Interviewer: What chemical problem does this site pose?

Designer: The target, a DUF1150 domain-containing protein from Pseudomonadota, presents a strand beside short helices and loops. A nanobody has to accommodate greasy side chains, acidic groups and exposed backbone all at once. Every structure and binding effect discussed here is computed, not measured.

Interviewer: The target sequence is: MLNDENTPRFDAEPIVYIRHLGADEVQDLVPANALEGIGRPEDLFIVSSADGQQLAIVEGRDAAFAAARLHDLTPVSVH

The starting nanobody is: QVQLVESGGGLVQAGGSLRLSCAASGFTFNILAMYWYRQAPGKEREWVAAIDYSTGTTRYADSVKGRFTISRDNAKNTVYLQMNSLKPEDTAVYYCNVMRRESPRLQIYYWGQGTQVTVSA

Here is the predicted structure of the unmutated complex.
């Protein structure tokens, strides 16, 4: 049995979905103290796993893609 | 990174009580908030309760107000959910979740594995 480094890999990095948060979603998903530290709350993106688990909230679309790549994930935009 | 371990789930009669625990370990500074979510079979995961780590302010979903209480023990990096007056509709897997600030632009969620709560009629 091969270890996890030897699993078959055609596209090895997991896919994550990046989506813009609407203003009402921000109210529900982002605690008030976190909003005080965010410069542009209208420019927030959520990063989710393929099974729908919320992984991160990021200010800026390019920053969201960069964060996913830094964690060895493959980011894809979704509506 | 941050590891979360929930415990305290089980089988309980309607009207009974349970206390859930969520122990956070690993890289635990800059936690902004901790949350409880739940997911019943065939349903979407729903938010239950939250505690703000800086102020201690608590918030609850309407369906649990007056019955559930979130609290924390900073010395142990542990959050609790005291569940009273349990109803069959409270049956779900309960998940602990934290939001941690990685950088000004990046807030990361960490999830626990979940603990089953079953409330029998």
């Amino acid at each position: 049995m091969l270890n996890d480094e030897n699993t078959p890999r055609f596209d090895a990095e997991p896919i994550v979905y990046i989506r813009h948060l609407g203003a009402d979603e921000v109210q529900d998903l982002v605690p008030a103290n976190a909003l005080e530290g965010i410069g542009r709350p209208e420019d927030l993106f959520i990063v989710s796993s393929a099974d729908g688990q919320q992984l991160a909230i990021v200010e800026g679309r390019d920053a969201a893609f960069a964060a996913a790549r830094l964690h060895d994930l493959t980011p894809v935009s979704v509506h | 990174q941050v590891q979360l371990v929930e415990s305290g789930g089980g089988l309980v009669q309607a009207g009974g009580s349970l206390r859930l625990s969520c122990a956070a370990s690993g890289f635990t500074f800059n936690i902004l908030a901790m949350y409880w979510y739940r997911q019943a079979p065939g349903k979407e995961r729903e938010w239950v309760a939250a505690i703000d780590y800086s102020t201690g302010t608590t918030r609850y979903a309407d369906s649990v107000k007056g019955r559930f209480t979130i609290s924390r023990d900073n010395a142990k990096n542990t959050v609790y959910l005291q569940m009273n007056s349990l109803k069959p509709e409270d049956t779900a897997v309960y998940y602990c979740n934290v939001m941690r600030r990685e950088s000004p632009r990046l807030q990361i969620y960490y999830w626990g594995q979940g603990t089953q709560v079953t409330v029998s009629a």

Numbering runs sequentially along each chain, with no antibody scheme. Mutations are always in the binder, and we label target residues as such.

The first round is D52R+Q107K. D52, in CDR2, hydrogen-bonds to and rests against target N33, while Q107, in CDR3, pairs its backbone with target I57. Is affinity expected to increase?

Designer: No, a decrease is expected, and no reliable pose emerges. Either new positive charge could be responsible, so the starting nanobody remains the working design.

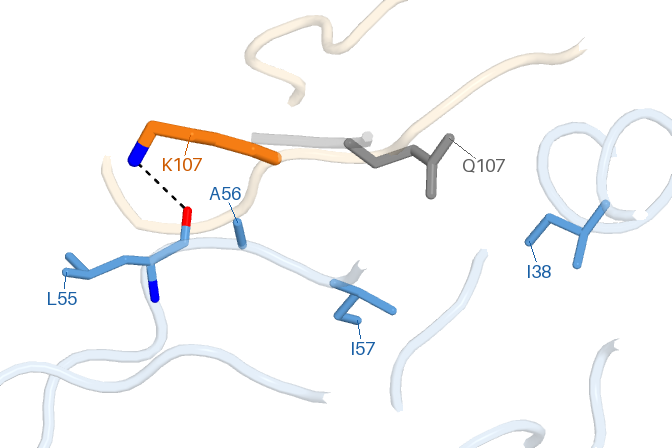
Q107K near target I38, L55, A56 and I57, with the old side chain gray, the new one orange and target residues blue. Only one of the repeated predictions is pictured each time, with dashes for its possible hydrogen bonds; some don't hold up in repeat predictions, and the text doesn't count them.

Interviewer: D52I changes that same partner of target N33 on its own. Is this variant a stronger binder?

Designer: No, it is predicted to be weaker, with no dependable pose. Isoleucine cannot make aspartate's side-chain hydrogen bond, which may explain it. D52 stays.

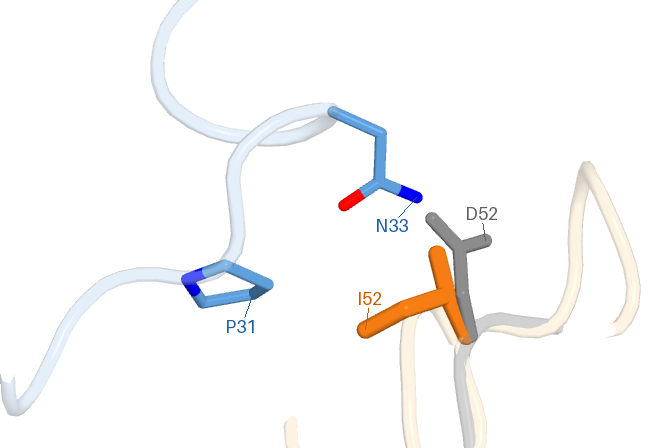
D52I laid onto the earlier pose, beside target P31 and N33.

Interviewer: R105, in CDR3, lies against target E59, and their backbones hydrogen-bond. Which way does affinity move with R105S?

Designer: Downward in the prediction, and the placement becomes uncertain. Serine has the same backbone groups, so the likely loss is the long, positive side chain beside an acidic residue. R105 stays.

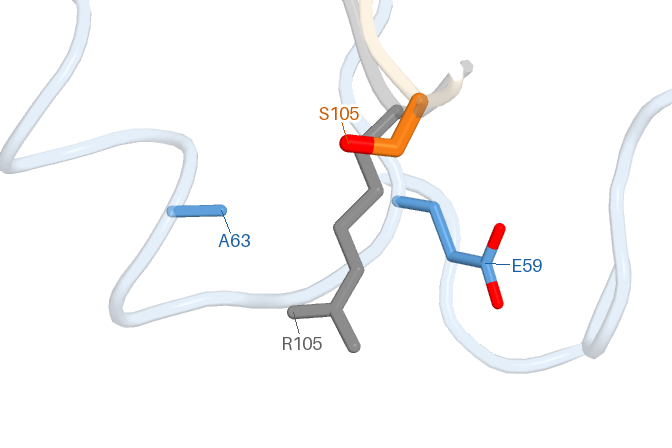
R105S laid onto the earlier pose, near target E59 and A63.

Interviewer: I108, in CDR3, only grazes target L55, A56 and H71. Is I108V expected to increase affinity?

Designer: Yes, an increase is expected, and I108V enters the working design. Valine still brushes target L55 and A56, and binder R59 gains a hydrogen bond to the backbone of target D28. Valine suits a strand and may let the binder settle differently, but the local contacts don't explain the gain.

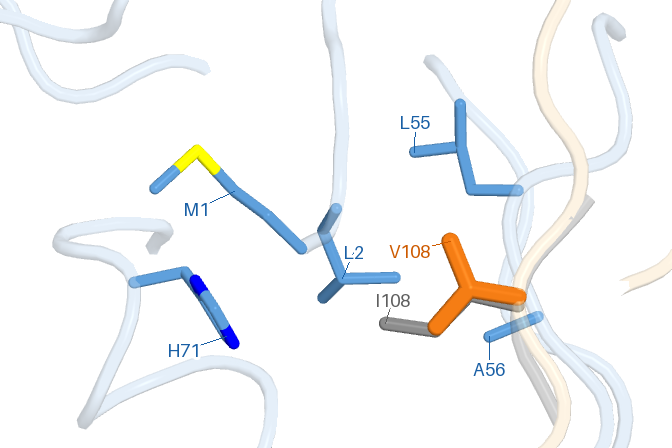
I108V with target M1, L2, L55, A56 and H71.

Interviewer: Next is Y35F+D52G. Y35, in CDR1, lightly touches target L29 and P31. D52 now rests on target P31 and still hydrogen-bonds to target N33. Is this a stronger binder?

Designer: No, it is predicted to be far weaker, without a credible pose. The pair removes a hydroxyl and a carboxylate beside the same target loop, and their effects can't be separated. Neither is kept.

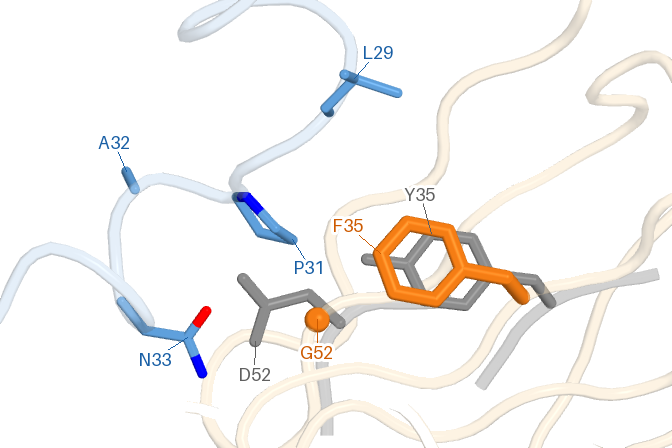
Y35F+D52G near target L29, P31, A32 and N33.

Interviewer: Y109, in CDR3, lies across target Q54, L55, A56 and I57, pairing backbones with target L55. Where does affinity go with Y109F?

Designer: Upward, by prediction, so F109 is carried forward. It keeps those contacts and adds packing against target L29, although binder L32 loses its hydrogen bond and packing with target N33. This largely nonpolar patch probably suits a ring with no hydroxyl to bury.

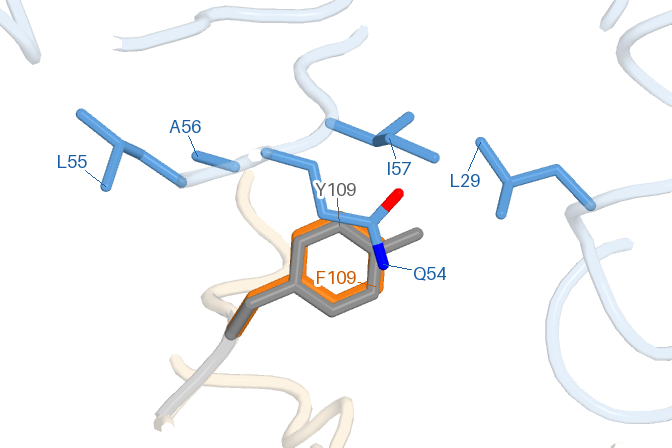
Y109F against target L29 and Q54 through I57.

Interviewer: P104, in CDR3, just skims target G37. Should P104A increase affinity?

Designer: No, essentially no change is expected. Alanine skims the same residue, suggesting that this position contributes little. The working design keeps proline.

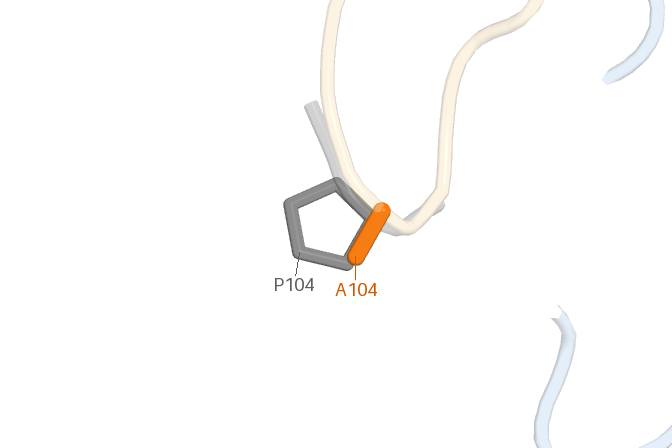
P104A, with no target residue close enough to be drawn.

Interviewer: Now R59P+R101K. R59, in CDR2, meets target D28 through packing, a salt bridge and a hydrogen bond to its backbone. R101, in CDR3, rests on target A34 and hydrogen-bonds to its backbone. Is the variant stronger?

Designer: No, far weaker in the model, with no trustworthy pose. Proline cannot form the salt bridge and may distort the backbone, while lysine keeps the charge but offers fewer hydrogen-bonding options. Either could matter, and both are dropped.

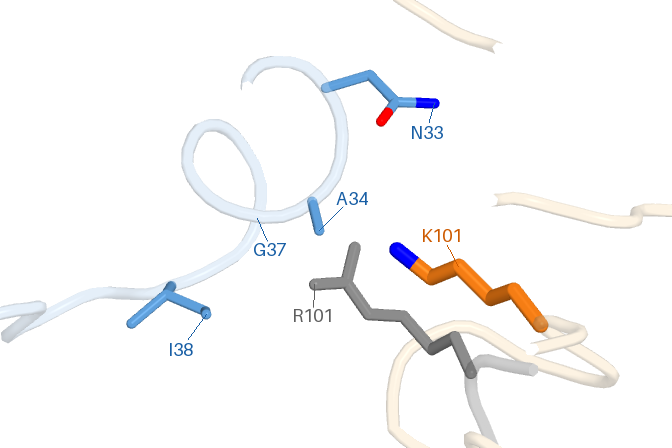
R101K laid onto the earlier pose, near target N33, A34, G37 and I38.

Interviewer: L32, in CDR1, sits against target A34, and F109 covers target L29 and Q54 through I57. Which way does L32Y+F109V move affinity?

Designer: Sharply downward, as computed, and the pose is unresolved. Tyrosine might crowd its site, or valine might cover too little of the strand. The working design is unchanged.

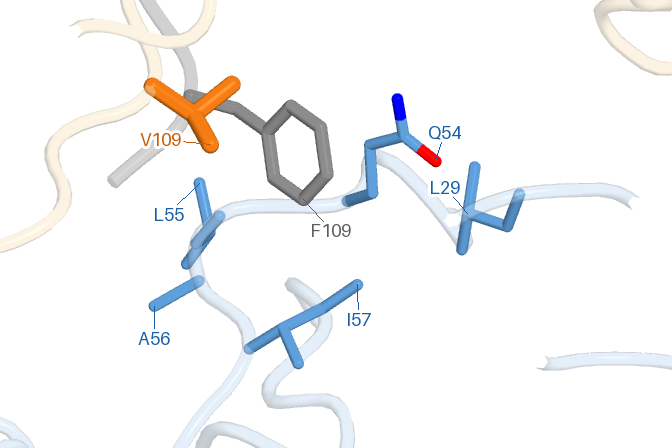
F109V laid onto the earlier pose, against target L29 and Q54 through I57.

Interviewer: R101Q alone replaces the arginine that packs and hydrogen-bonds at target A34. Is an increase expected?

Designer: No, a decrease is expected. Glutamine makes no consistent contact with the target. It can donate hydrogen bonds but probably lacks the reach, so R101 stays.

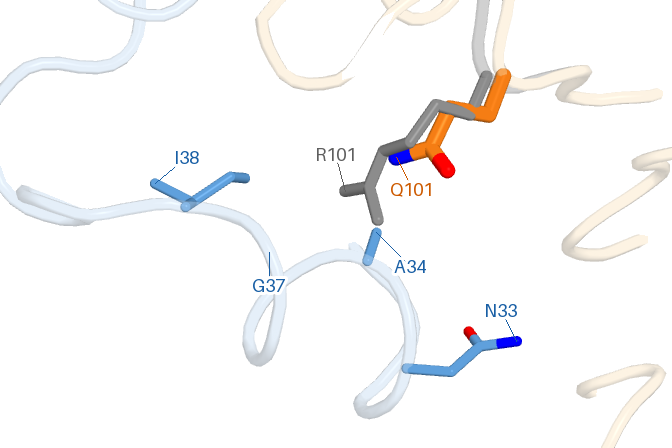
R101Q near target N33, A34, G37 and I38.

Interviewer: L32R replaces the leucine resting on target A34. Does it make a stronger binder?

Designer: No, the prediction is far weaker, and L32 stays. Arginine forms a salt bridge with target E36 and a hydrogen bond to the backbone of target N33, but the binder shifts. R59 loses its packing and backbone hydrogen bond at target D28, and M99 comes off target P31. The new polar contacts apparently cost more elsewhere than they bring.

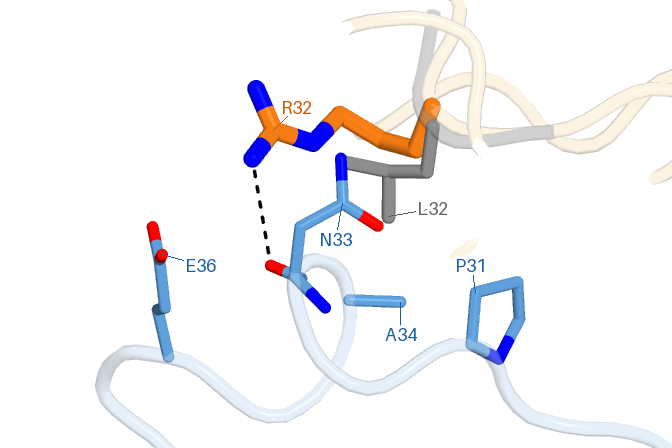
L32R with target P31, N33, A34 and E36.

Interviewer: F109L changes only the ring covering target L29 and Q54 through I57. Where does affinity go?

Designer: Steeply downward in the prediction, with no convincing pose. Leucine is also hydrophobic, so the patch seems to need the breadth and flatness of an aromatic ring. F109 stays.

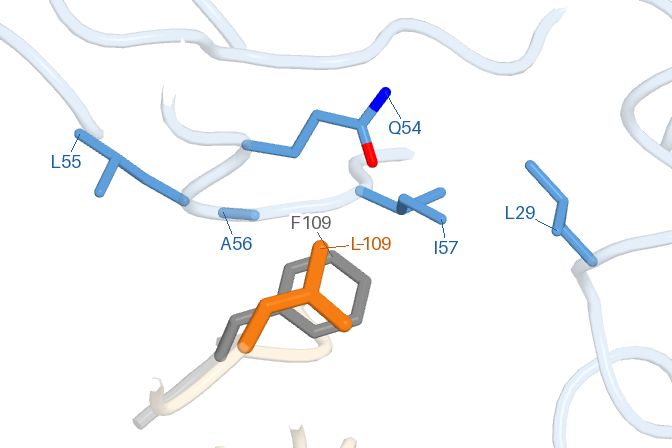
F109L beside target L29 and Q54 through I57.

Interviewer: In the working design, Y35 now hydrogen-bonds to the backbone of target L29. Is Y35M expected to raise affinity?

Designer: No, a decrease is expected, so Y35 remains. Methionine finds no lasting contact, and R59 again loses its packing and backbone hydrogen bond at target D28. Tyrosine's ring and hydroxyl may help hold that whole stretch against the binder.

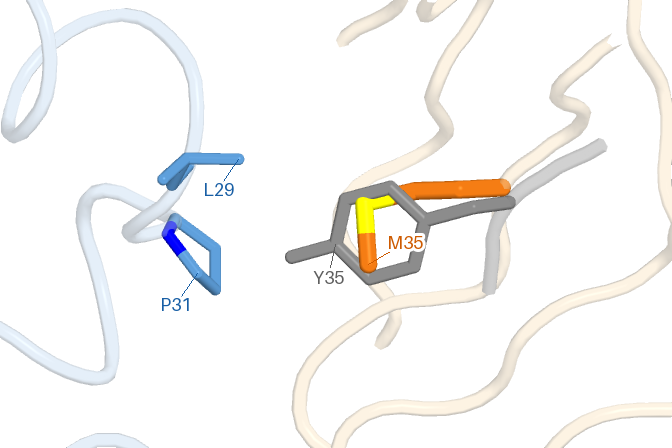
Y35M near target L29 and P31.

Interviewer: Then R59M+V108L. R59 has its salt bridge, hydrogen bond and packing at target D28, while V108 brushes target L55 and A56. Is this stronger?

Designer: No, it is modelled as far weaker, and no clear pose forms. Losing the charge opposite target D28 is a plausible cause, but leucine could also disturb the binder's strand. Neither is kept.

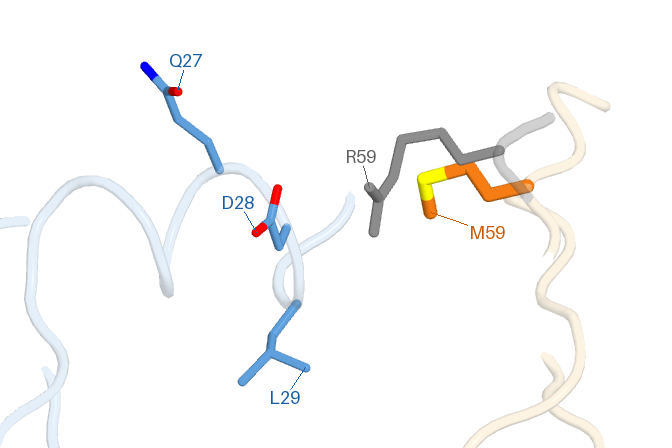
R59M near target Q27, D28 and L29.

Interviewer: Q107 holds target I57 through backbone pairing alone. Which direction does Q107L take affinity?

Designer: Upward, the model predicts, and L107 joins the working design. The backbone hydrogen bond persists, and leucine now also packs against target I57. A nonpolar side chain probably makes use of greasy surface that glutamine leaves idle.

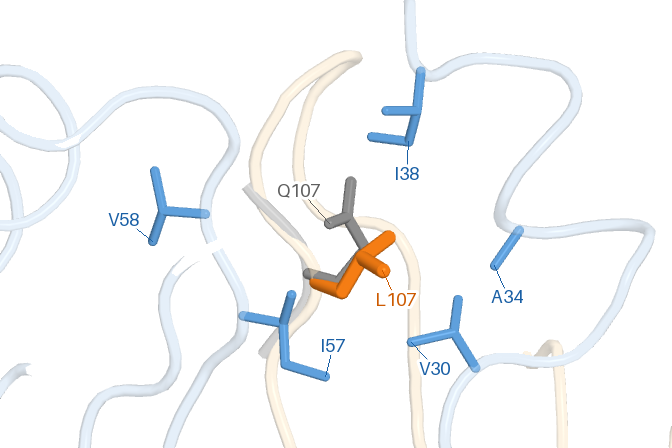
Q107L among target V30, A34, I38, I57 and V58.

Interviewer: Consider L107R+F109D. L107 pairs with and leans on target I57. F109 pairs with target L55 and covers target L29 and Q54 through I57. Is an increase expected?

Designer: No, a large decrease is expected, with no settled pose. Both mutations put charge against mostly nonpolar surface, where shedding water is likely costly, though their shares are unknown. Both are discarded.

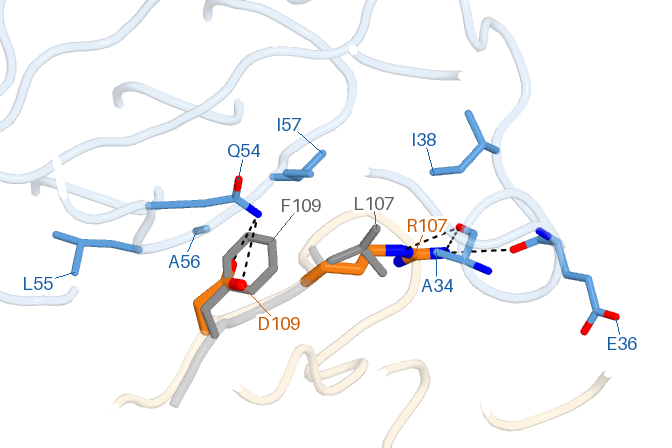
L107R+F109D near target A34, E36, I38 and Q54 through I57.

Interviewer: In A33G+N97G, A33 of CDR1 rests on target P31, and N97, at the base of CDR3, hydrogen-bonds to target Q54. Is the variant stronger?

Designer: Yes, it is predicted to be stronger, and both are carried forward. G33 only grazes target P31, G97 has no persistent contact, and binder S54 leaves target N33. However, framework Y37 now packs on target Q54, and framework W47 on target D28 and L29. Removing side chains may let the target nestle against the framework, though neither glycine can be credited alone.

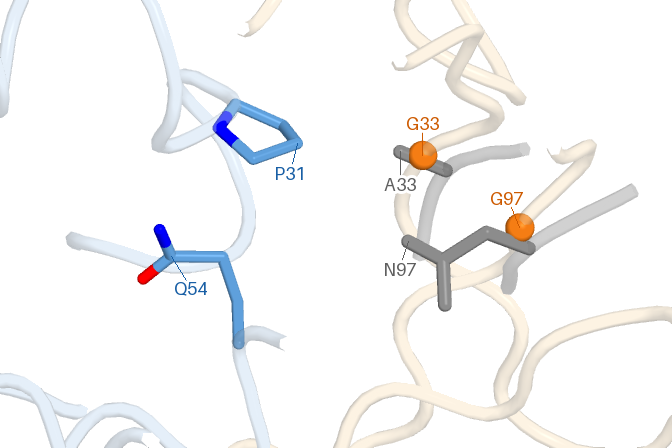
A33G+N97G with target P31 and Q54.

Interviewer: Take R105H+F109Q. R105 packs and pairs backbones with target E59. F109 lies over target Q54 through I57, pairing with target L55. Which way does affinity move?

Designer: Far downward in the prediction, and the binder adopts a different pose. H105 merely brushes target Q53 through L55, and Q109 target I57 through E59, so they roughly trade ends of the strand. The side chains being replaced probably help set its alignment. Neither mutation is kept.

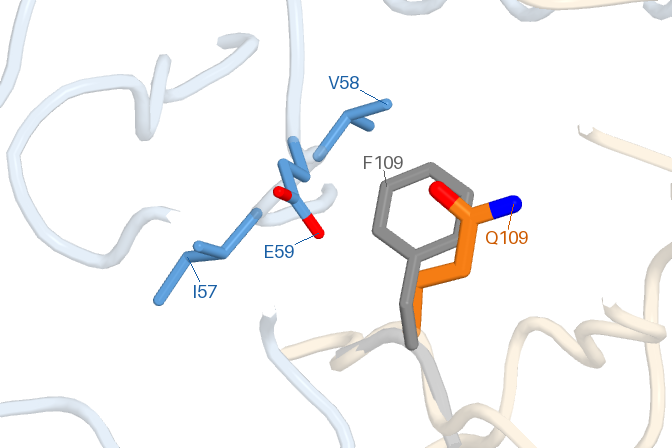
F109Q near target I57, V58 and E59, with the old binder laid onto the new pose.

Interviewer: Which design comes out best overall?

Designer: The one carrying A33G+N97G+Q107L+I108V+Y109F. It is predicted to bind far better than the start, with a confidently modelled interface.

Its sequence is: QVQLVESGGGLVQAGGSLRLSCAASGFTFNILGMYWYRQAPGKEREWVAAIDYSTGTTRYADSVKGRFTISRDNAKNTVYLQMNSLKPEDTAVYYCGVMRRESPRLLVFYWGQGTQVTVSA

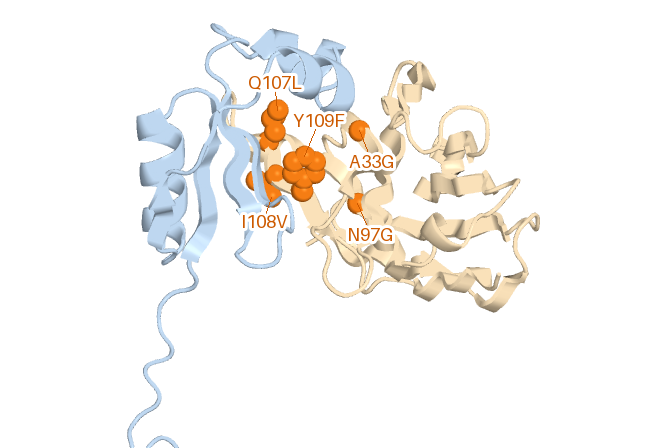
The whole final complex, with the target pale blue, the binder pale orange and the side chains that differ from the start as orange spheres.

Interviewer: What does this target want from a binder?

Designer: The predictions favor a CDR3 that runs along the target strand, with the backbones of binder positions 105, 107 and 109 bonded to target E59, I57 and L55. They favor arginine at 105, leucine at 107, the compact valine at 108 and an aromatic ring at 109, preferably phenylalanine. W111 extends the contact to target Q53 and Q54.

Along the target's helices and loops, they favor keeping Y35 for its hydrogen bond to target L29, and R101 and L32 against target A34. D52 and M99 rest on target P31. R59 ends up packed on target D28 and bonded to the backbone of target Q27, although it is never changed alone. Glycines at 33 and 97 are favored as a pair, with framework Y37, R45 and W47 meeting the target.

The predictions argue against nonaromatic residues at 109, charge over the strand's greasy face, shortening the arginines at 101 and 105, and stripping the polar groups from 35 and 52. They also disfavor a new salt bridge, like that of R32, when it comes with a shifted pose and lost contacts elsewhere.